A nanobody against carboxymuconolactone decarboxylase

The nanobody covered a largely helical surface of carboxymuconolactone decarboxylase from Actinomycetes, where aliphatic side chains and a phenylalanine lay among several acidic residues. All structures and binding effects described here came from computation, not from measurement.

Target sequence: MATGTTPVLDAAAEINAVSLSRTDLDPRTLMIARISALVAVDAPVGSYLMHIGPAAEVGLTVDDVEDVLVAVAPIVGTPRLLASARKIAEAFDLAIQIGAEDDIQ

Starting nanobody: EVQLVESGGGLVQAGGSLRLSCAASGSRLLLLLRRWYRQAPGKQRELVASITFSGNTNYVDSVKGRFTISRDNAENTLYLQMNSLKPEDTAVYYCWDESGLLGGRDYWGQGTQVTVSS

Backbone model:
Amino acid sequence: MATGTTPVLDAAAEINAVSLSRTDLDPRTLMIARISALVAVDAPVGSYLMHIGPAAEVGLTVDDVEDVLVAVAPIVGTPRLLASARKIAEAFDLAIQIGAEDDIQ
Amino acid sequence: EVQLVESGGGLVQAGGSLRLSCAASGSRLLLLLRRWYRQAPGKQRELVASITFSGNTNYVDSVKGRFTISRDNAENTLYLQMNSLKPEDTAVYYCWDESGLLGGRDYWGQGTQVTVSS
Repeated sequence: MATGTTPVLDAAAEINAVSLSRTDLDPRTLMIARISALVAVDAPVGSYLMHIGPAAEVGLTVDDVEDVLVAVAPIVGTPRLLASARKIAEAFDLAIQIGAEDDIQ
Repeated sequence: EVQLVESGGGLVQAGGSLRLSCAASGSRLLLLLRRWYRQAPGKQRELVASITFSGNTNYVDSVKGRFTISRDNAENTLYLQMNSLKPEDTAVYYCWDESGLLGGRDYWGQGTQVTVSS
């Protein structure tokens, strides 16, 4: 009984909410697992962008994300790894643009 | 672990030019926001210029129009072209690497000395 005009976006939001409520993974471990999965499926820039805030909230650093890339490299291969690194960098640039209103202090 | 190594400093007459380079060693894949800082004797380190991965730049007012920051993402190298140098530009110049959005550690190079004589 799908009734919305954006069923993929609606389903993604609902799936994410259920996933967060039903996992016993600690928040940091959850974020590492999700970033690893994003790399594996060759996620678009927008998916990485949506994860920057949550990653910061749980205390991940750029070094942590770098370590995730290194860790999954044997599984995803060099071309996928390099593409993911580029997409993550583009997501950071976009997040900086969106957060430009926060020039403080 | 990231190691940053600056080069290209030296002694130059006022009005001259220098090009600084910063190579990132190690297996760092994510070189996101990059900056040049400088520290003159007896002063605190100050920001000189910054550049994002996609090339958006910012400069401190005292170097605008004279300095150009650039990066080569394929070589993981950061540059600072310094033209029309003045004695007040004399300092140790440091490159620096930070995420900006996830928080992080200060990764600093050892610095390269720039001395501008009149």

Residues are numbered sequentially along each chain, not by an antibody scheme. Every substitution was made in the binder, and each round was built on and compared with the running best.

1. The first round put lysine in place of Leu32 in CDR1 and histidine in place of Leu102 in CDR3. Both leucines had touched target Val62 and Phe92. Predicted binding was far weaker. No reliable pose emerged, plausibly because polar groups are costly to bury against these nonpolar residues.

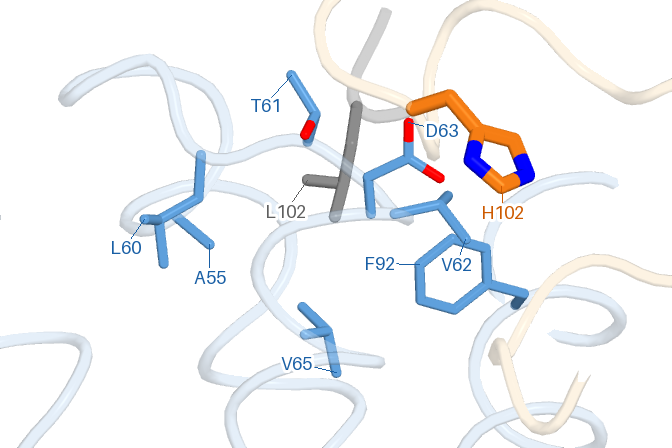
Histidine (orange) in place of Leu102 (gray), overlaid on the earlier pose, with target residues including Val62 and Phe92 in blue. Each close-up shows one of several predicted models, with close polar atoms joined by dashes; the text counts only contacts that most of the models share.

2. CDR1 received proline in place of Ser27, which had grazed target Glu66, and tryptophan in place of Leu30, which had nestled among target Val62, Val65, Leu69, Ala85 and Ile88. The variant was predicted to bind worse. Its placement was uncertain, but an indole may have been too large for this pocket between helices.

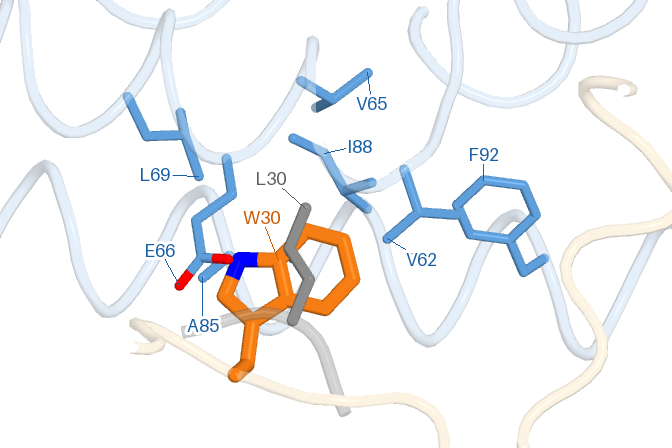
Tryptophan in place of Leu30, with target Val65, Leu69 and Ile88.

3. Asparagine in place of Leu30 altered the same pocket contact, alongside methionine in place of Leu29, which had rested on target Glu66, Leu69 and Leu81. The pair was predicted to be severely damaging. No dependable structure resulted, though an amide in that pocket would probably lack hydrogen-bond partners.

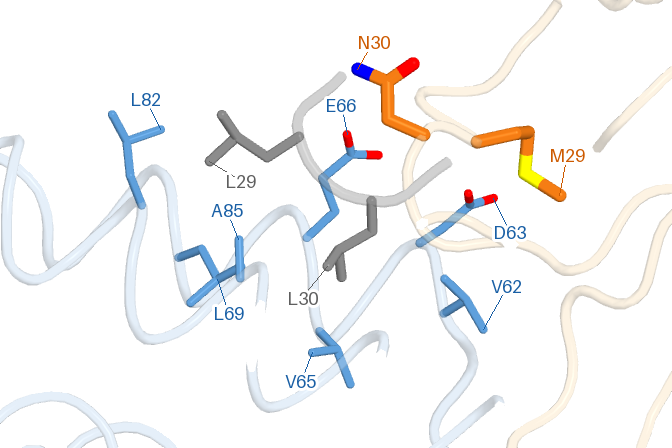
Asparagine in place of Leu30 and methionine in place of Leu29, with target Val65, Glu66 and Leu69.

4. This round combined tyrosine in place of Leu29, glutamine in place of Leu102 and phenylalanine in place of Arg105. Leu29 had lain against target Leu69, Leu102 against target Ile52, Ala55 and Ala56, and Arg105 just within reach of target Asp63. Predicted binding fell steeply. The complex was poorly defined, and the loss of nonpolar packing at position 102 was one possible cause.

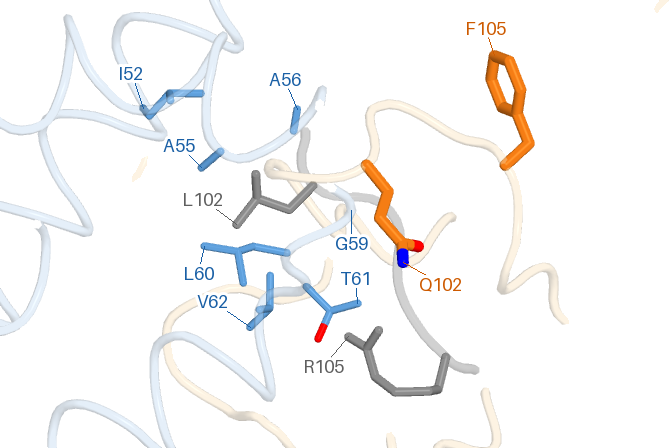
Glutamine in place of Leu102 and phenylalanine in place of Arg105, with target Ile52, Ala56 and Val62.

5. Histidine in place of Leu29 and tyrosine in place of Leu102 revisited those leucine contacts, together with glutamine in place of Phe53, a CDR2 residue lying against target Arg86 and Ala89. The design was predicted to bind much worse. With three packing residues changed and no trustworthy pose, the cause could not be assigned.

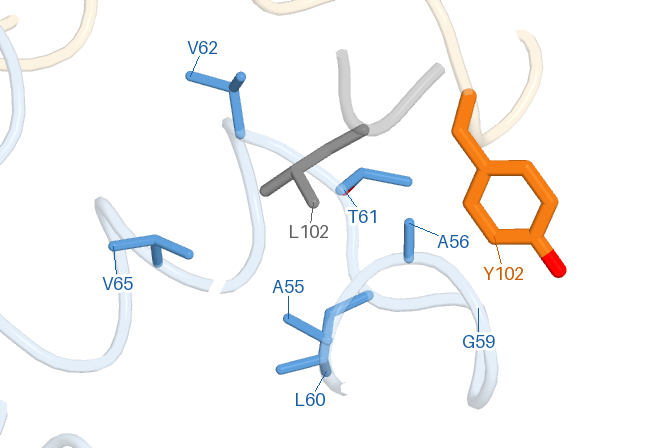
Tyrosine in place of Leu102, overlaid on the earlier pose, with target Ala55, Leu60 and Val62.

6. Phenylalanine in place of Leu29 and valine in place of Leu30 changed two neighbors that had both touched target Glu66 and Leu69. Predicted binding was much weaker. The new contacts were uncertain, but both replacements were hydrophobic, which suggested that shape and reach also mattered.

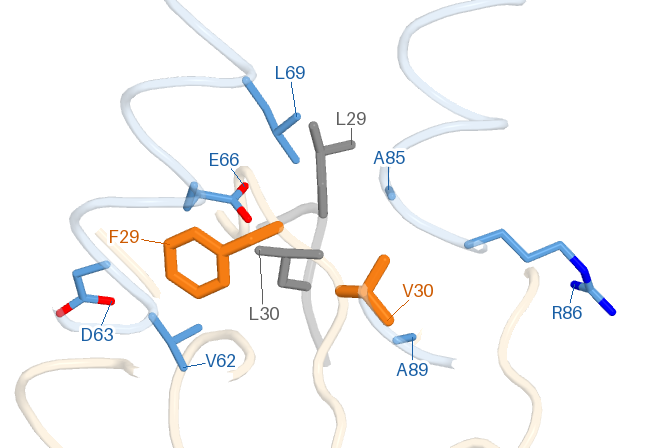
Valine in place of Leu30 and phenylalanine in place of Leu29, overlaid on the earlier pose, with target Glu66, Leu69 and Ala85.

7. Isoleucine in place of Leu29, the contact for target Glu66, Leu69 and Leu81, came with asparagine in place of Leu31, which had no persistent partner. The pair was predicted to be advantageous and entered the running best. Ile29 kept its contacts except for Leu81, while Asn31 only brushed target Ala89. Binder Arg34 gained a salt bridge to target Asp93, binder Glu98 met target Ile96, and binder Gly103 formed a backbone hydrogen bond with target Leu60. Binder Ser54 lost its bonds to target Asp93, and binder Leu30 left target Val62. The benefit may have come from this wider resettling, and neither substitution could be credited alone.

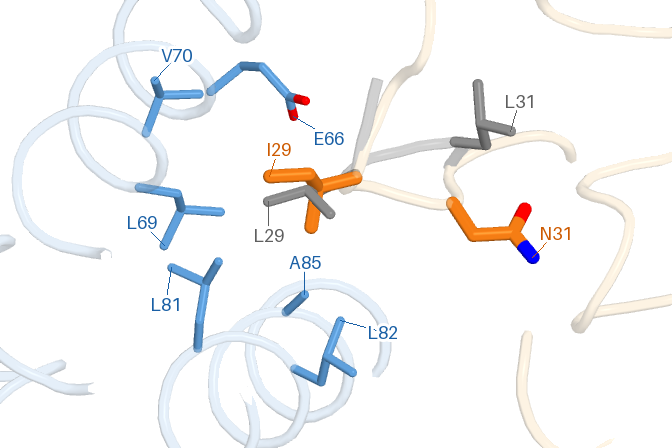
Isoleucine in place of Leu29 and asparagine in place of Leu31, with target Glu66, Leu69 and Leu81.

8. Next came serine in place of Phe53, which had covered target Arg86, Ala89 and Glu90, and arginine in place of Ser99, a CDR3 contact for target Val62. Predicted binding was weaker. Ser53 hydrogen-bonded to target Asp93 and Arg99 formed a salt bridge with target Asp63, but these apparently did not repay the loss of the ring's packing and of the backbone bond from binder Gly103.

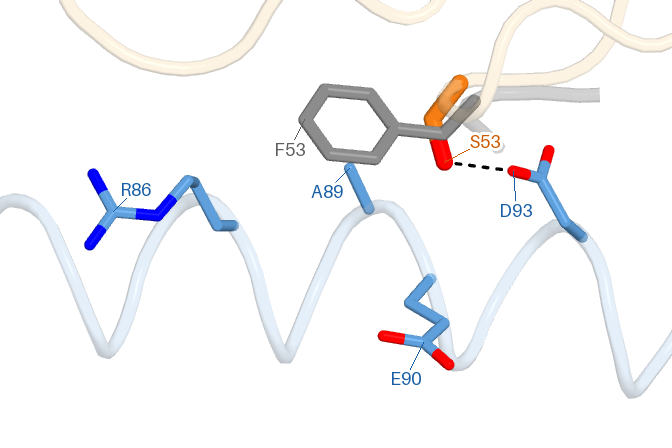
Serine in place of Phe53, with target Arg86, Ala89, Glu90 and Asp93.

9. The binder took tyrosine in place of Ile29, phenylalanine in place of Ser99 and alanine in place of Gly103. The old residues had met target Leu69, Val62 and the Leu60 backbone, respectively. This set was predicted to be highly damaging. No clear pose was found; the rings may have crowded the interface, or alanine may have restricted the CDR3 backbone.

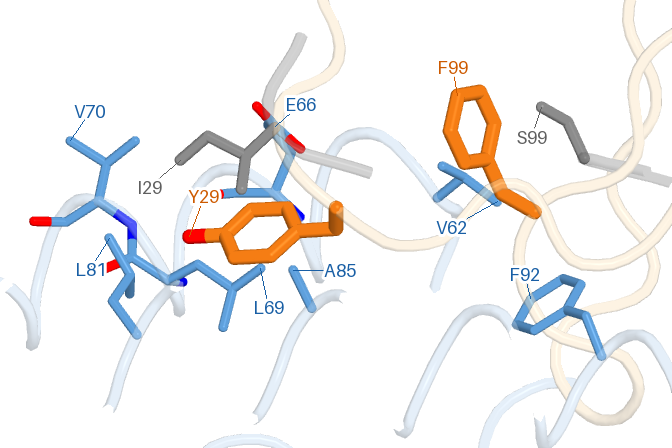
Tyrosine in place of Ile29 and phenylalanine in place of Ser99, overlaid on the earlier pose, with target Val62, Glu66 and Leu69.

10. Asparagine in place of Arg28, the salt-bridge partner of target Asp63, accompanied methionine in place of Ile29, which had touched target Glu66 and Leu69. The result was predicted to bind far worse. It could not be placed reliably, and removing a positive charge beside acidic residues may have contributed.

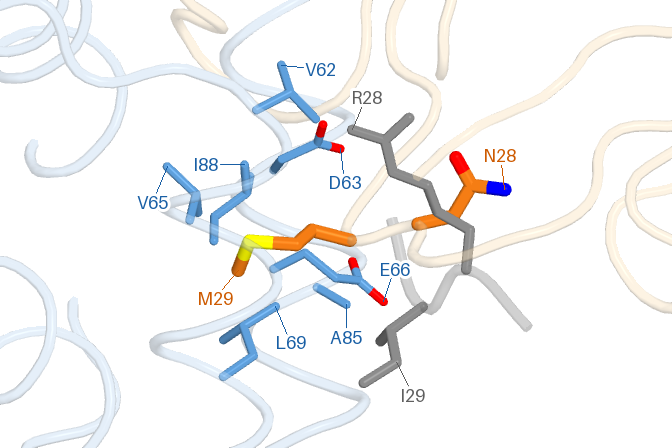
Methionine in place of Ile29 and asparagine in place of Arg28, overlaid on the earlier pose, with target Asp63, Glu66 and Leu69.

11. Tyrosine in place of Leu30 changed the contact with target Val65, Leu69, Ala85 and Ile88, and aspartate in place of Ser99 changed that with target Val62. Predicted binding weakened greatly. The geometry was unresolved, but pocket crowding and repulsion from target Asp63 were both plausible.

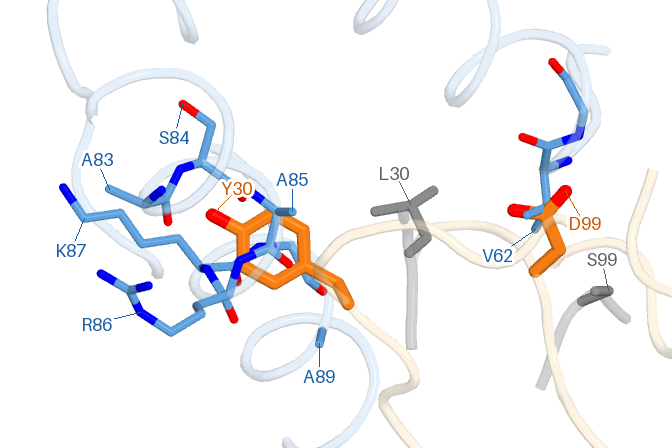
Tyrosine in place of Leu30 and aspartate in place of Ser99, overlaid on the earlier pose, with target Val62, Asp63 and Ile88.

12. This round introduced lysine in place of Thr52, which had skimmed target Asp93, and arginine in place of Tyr107, which then had no stable contact. Much weaker binding was predicted. There was no convincing pose, and the sparse earlier contacts did not explain the loss.

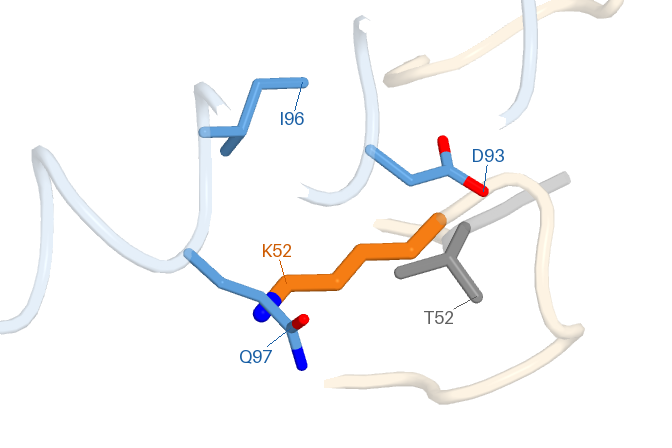
Lysine in place of Thr52, overlaid on the earlier pose, with target Asp93, Ile96 and Gln97.

13. Asparagine in place of Arg28, beside target Val62 and Asp63, was now paired with glycine in place of Leu101, which had leaned on target Phe92 and Ile96. The combination was predicted to be strongly damaging. Its pose was uncertain, perhaps because a salt bridge and a hydrophobic contact had been removed at once.

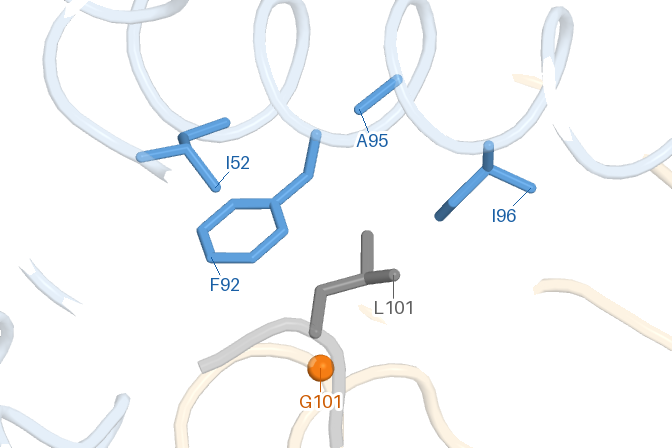
Glycine in place of Leu101, with target Ile52, Phe92, Ala95 and Ile96.

14. Histidine in place of Arg34, which had bonded to target Asp93 and the Ala89 backbone, came with proline in place of Ser99, next to target Val62. The variant was predicted to bind far worse. No arrangement could be trusted; histidine's shorter reach or proline's constraint on the loop may have been responsible.

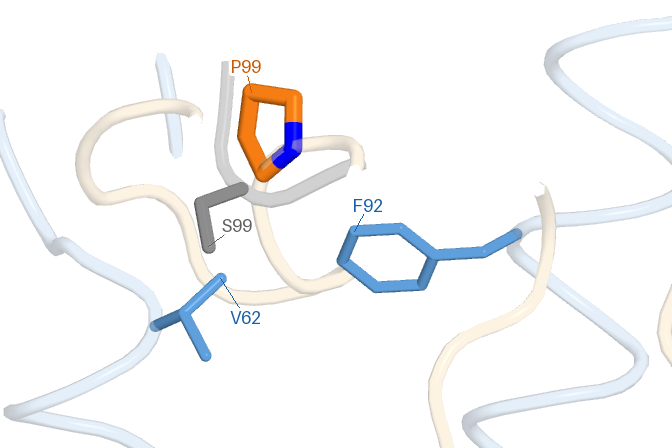
Proline in place of Ser99, overlaid on the earlier pose, with target Val62 and Phe92.

15. Serine in place of Phe53, beside target Ala89, and arginine in place of Ser99, beside target Val62, returned with glutamine in place of Glu98, which had touched target Ile96. Predicted binding was stronger, and all three joined the running best. Ser53 hydrogen-bonded to target Asp93 and the Ala89 backbone, Gln98 lay against target Val62, and Arg99 bonded to that valine backbone to backbone. Binder Leu33 took over from Leu101 against target Ile96, while binder Arg34 lost its salt bridge. Only Gln98 distinguished this design from that of round 8, so it made the difference in this combination, possibly by removing a negative charge near an acidic surface.

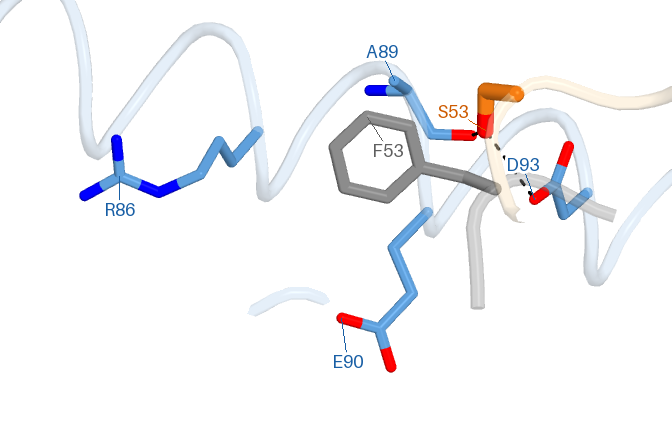
Serine in place of Phe53, with target Arg86, Ala89, Glu90 and Asp93.

16. Lysine in place of Ser27 and asparagine in place of Gly100 changed residues in glancing contact with target Glu66 and Val62, respectively. The pair was predicted to be damaging. Lys27 gained a salt bridge to target Asp67 and Asn100 still only grazed Val62, so the contacts did not account for the decline.

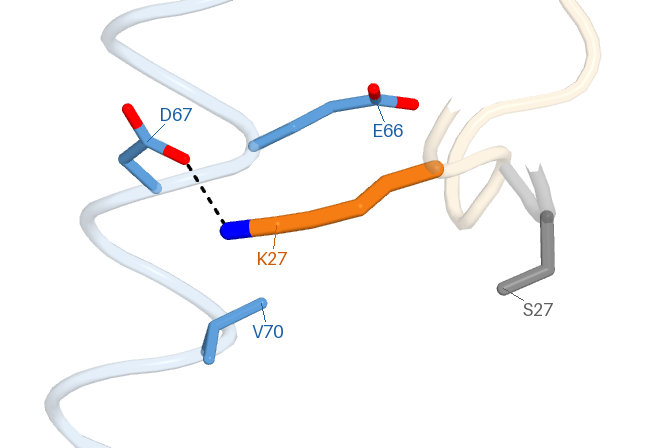
Lysine in place of Ser27, with target Glu66, Asp67 and Val70.

17. CDR3 received aspartate in place of Gly104 and leucine in place of Arg105, where neither old residue had a lasting target contact. This design was predicted to bind better and became the running best. Asp104 had no steady partner and Leu105 scarcely reached target Thr61, while binder Arg99 left that threonine and binder Ser54 lost hydrogen bonds to target Asp93. The contacts offered no explanation, though an effect on loop shape was possible.

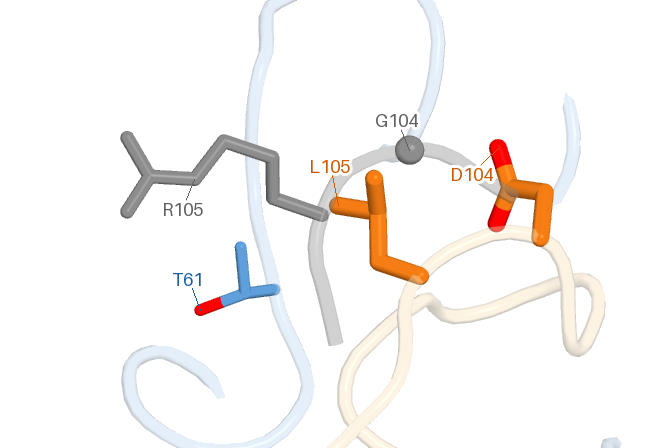
Leucine in place of Arg105 and aspartate in place of Gly104, with target Thr61.

18. The substitutions were leucine in place of Arg28, phenylalanine in place of Leu30 and tyrosine in place of Gln98. The old residues had contacted target Glu66, the pocket around target Ile88, and target Val62, respectively. Predicted binding dropped sharply. The pose was indeterminate, but the result was consistent with a pocket poorly suited to aromatic rings.

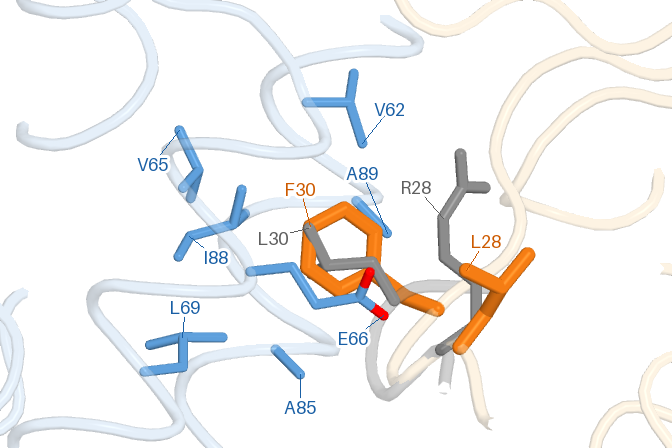
Phenylalanine in place of Leu30 and leucine in place of Arg28, with target Glu66, Leu69 and Ile88.

19. Glutamate in place of Leu32, which had sat against target Val62, Ala89 and Phe92, was combined with threonine in place of Gly100, at the edge of target Val62. The design was predicted to bind much worse. No credible pose remained, and the cost of burying a carboxylate on a nonpolar patch was a likely factor.

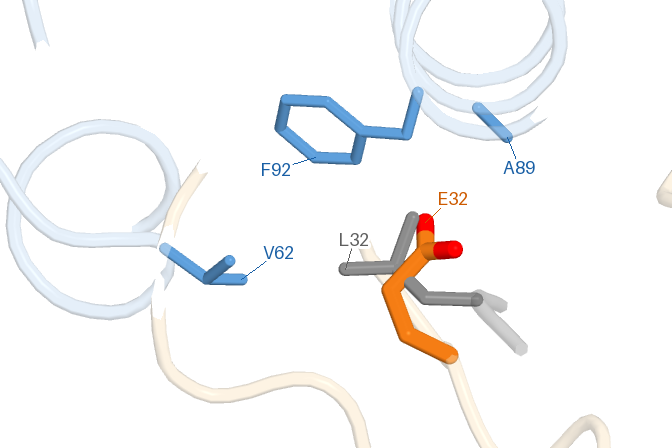
Glutamate in place of Leu32, with target Val62, Ala89 and Phe92.

The best design overall came from round 17 and carried Ile29, Asn31, Ser53, Gln98, Arg99, Asp104 and Leu105. It was predicted to bind far better than the starting nanobody, although its interface was modelled with only moderate confidence.

Final nanobody: EVQLVESGGGLVQAGGSLRLSCAASGSRILNLLRRWYRQAPGKQRELVASITSSGNTNYVDSVKGRFTISRDNAENTLYLQMNSLKPEDTAVYYCWDQRGLLGDLDYWGQGTQVTVSS

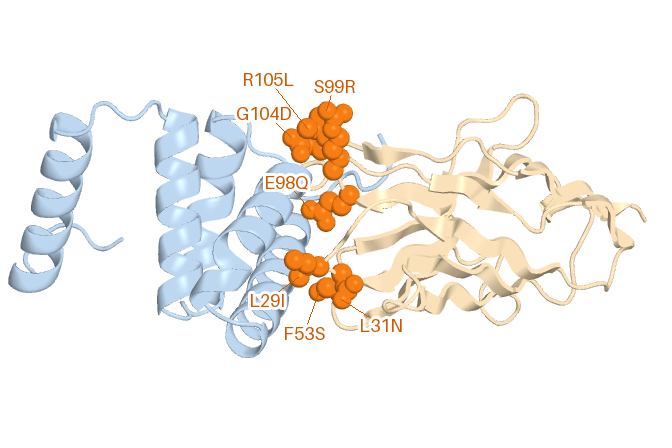
The whole final complex, with the target pale blue, the binder pale orange and side chains that differ from the start as orange spheres.

Against this target, the predictions favored an interface carried by medium-sized aliphatic side chains. In CDR1, Ile29 lay on target Leu69, Leu30 filled the pocket of target Val65, Leu69, Ala85 and Ile88, and Leu32 covered target Val62, Ala89 and Phe92. In CDR3, Leu101 and Leu102 together spanned target Ile52, Ala55, Ala56, Val62 and Phe92. Hydrogen bonds bordered this core, from the CDR1 backbone to target Glu66, from binder Ser53 to target Asp93, from the binder Arg99 backbone to target Val62, and from binder Tyr107 to target Asp63. The Ser53 and Arg99 pair was favored only with neutral glutamine at binder position 98.

The predictions disfavored designs with aromatic residues at binder positions 29 or 30, valine or asparagine at 30, a charge at 32, glycine at 101, polar groups at 102, or no arginine at 28. Each of these came with other substitutions, so they are cautions drawn from combinations. An added salt bridge was no assurance of stronger predicted binding.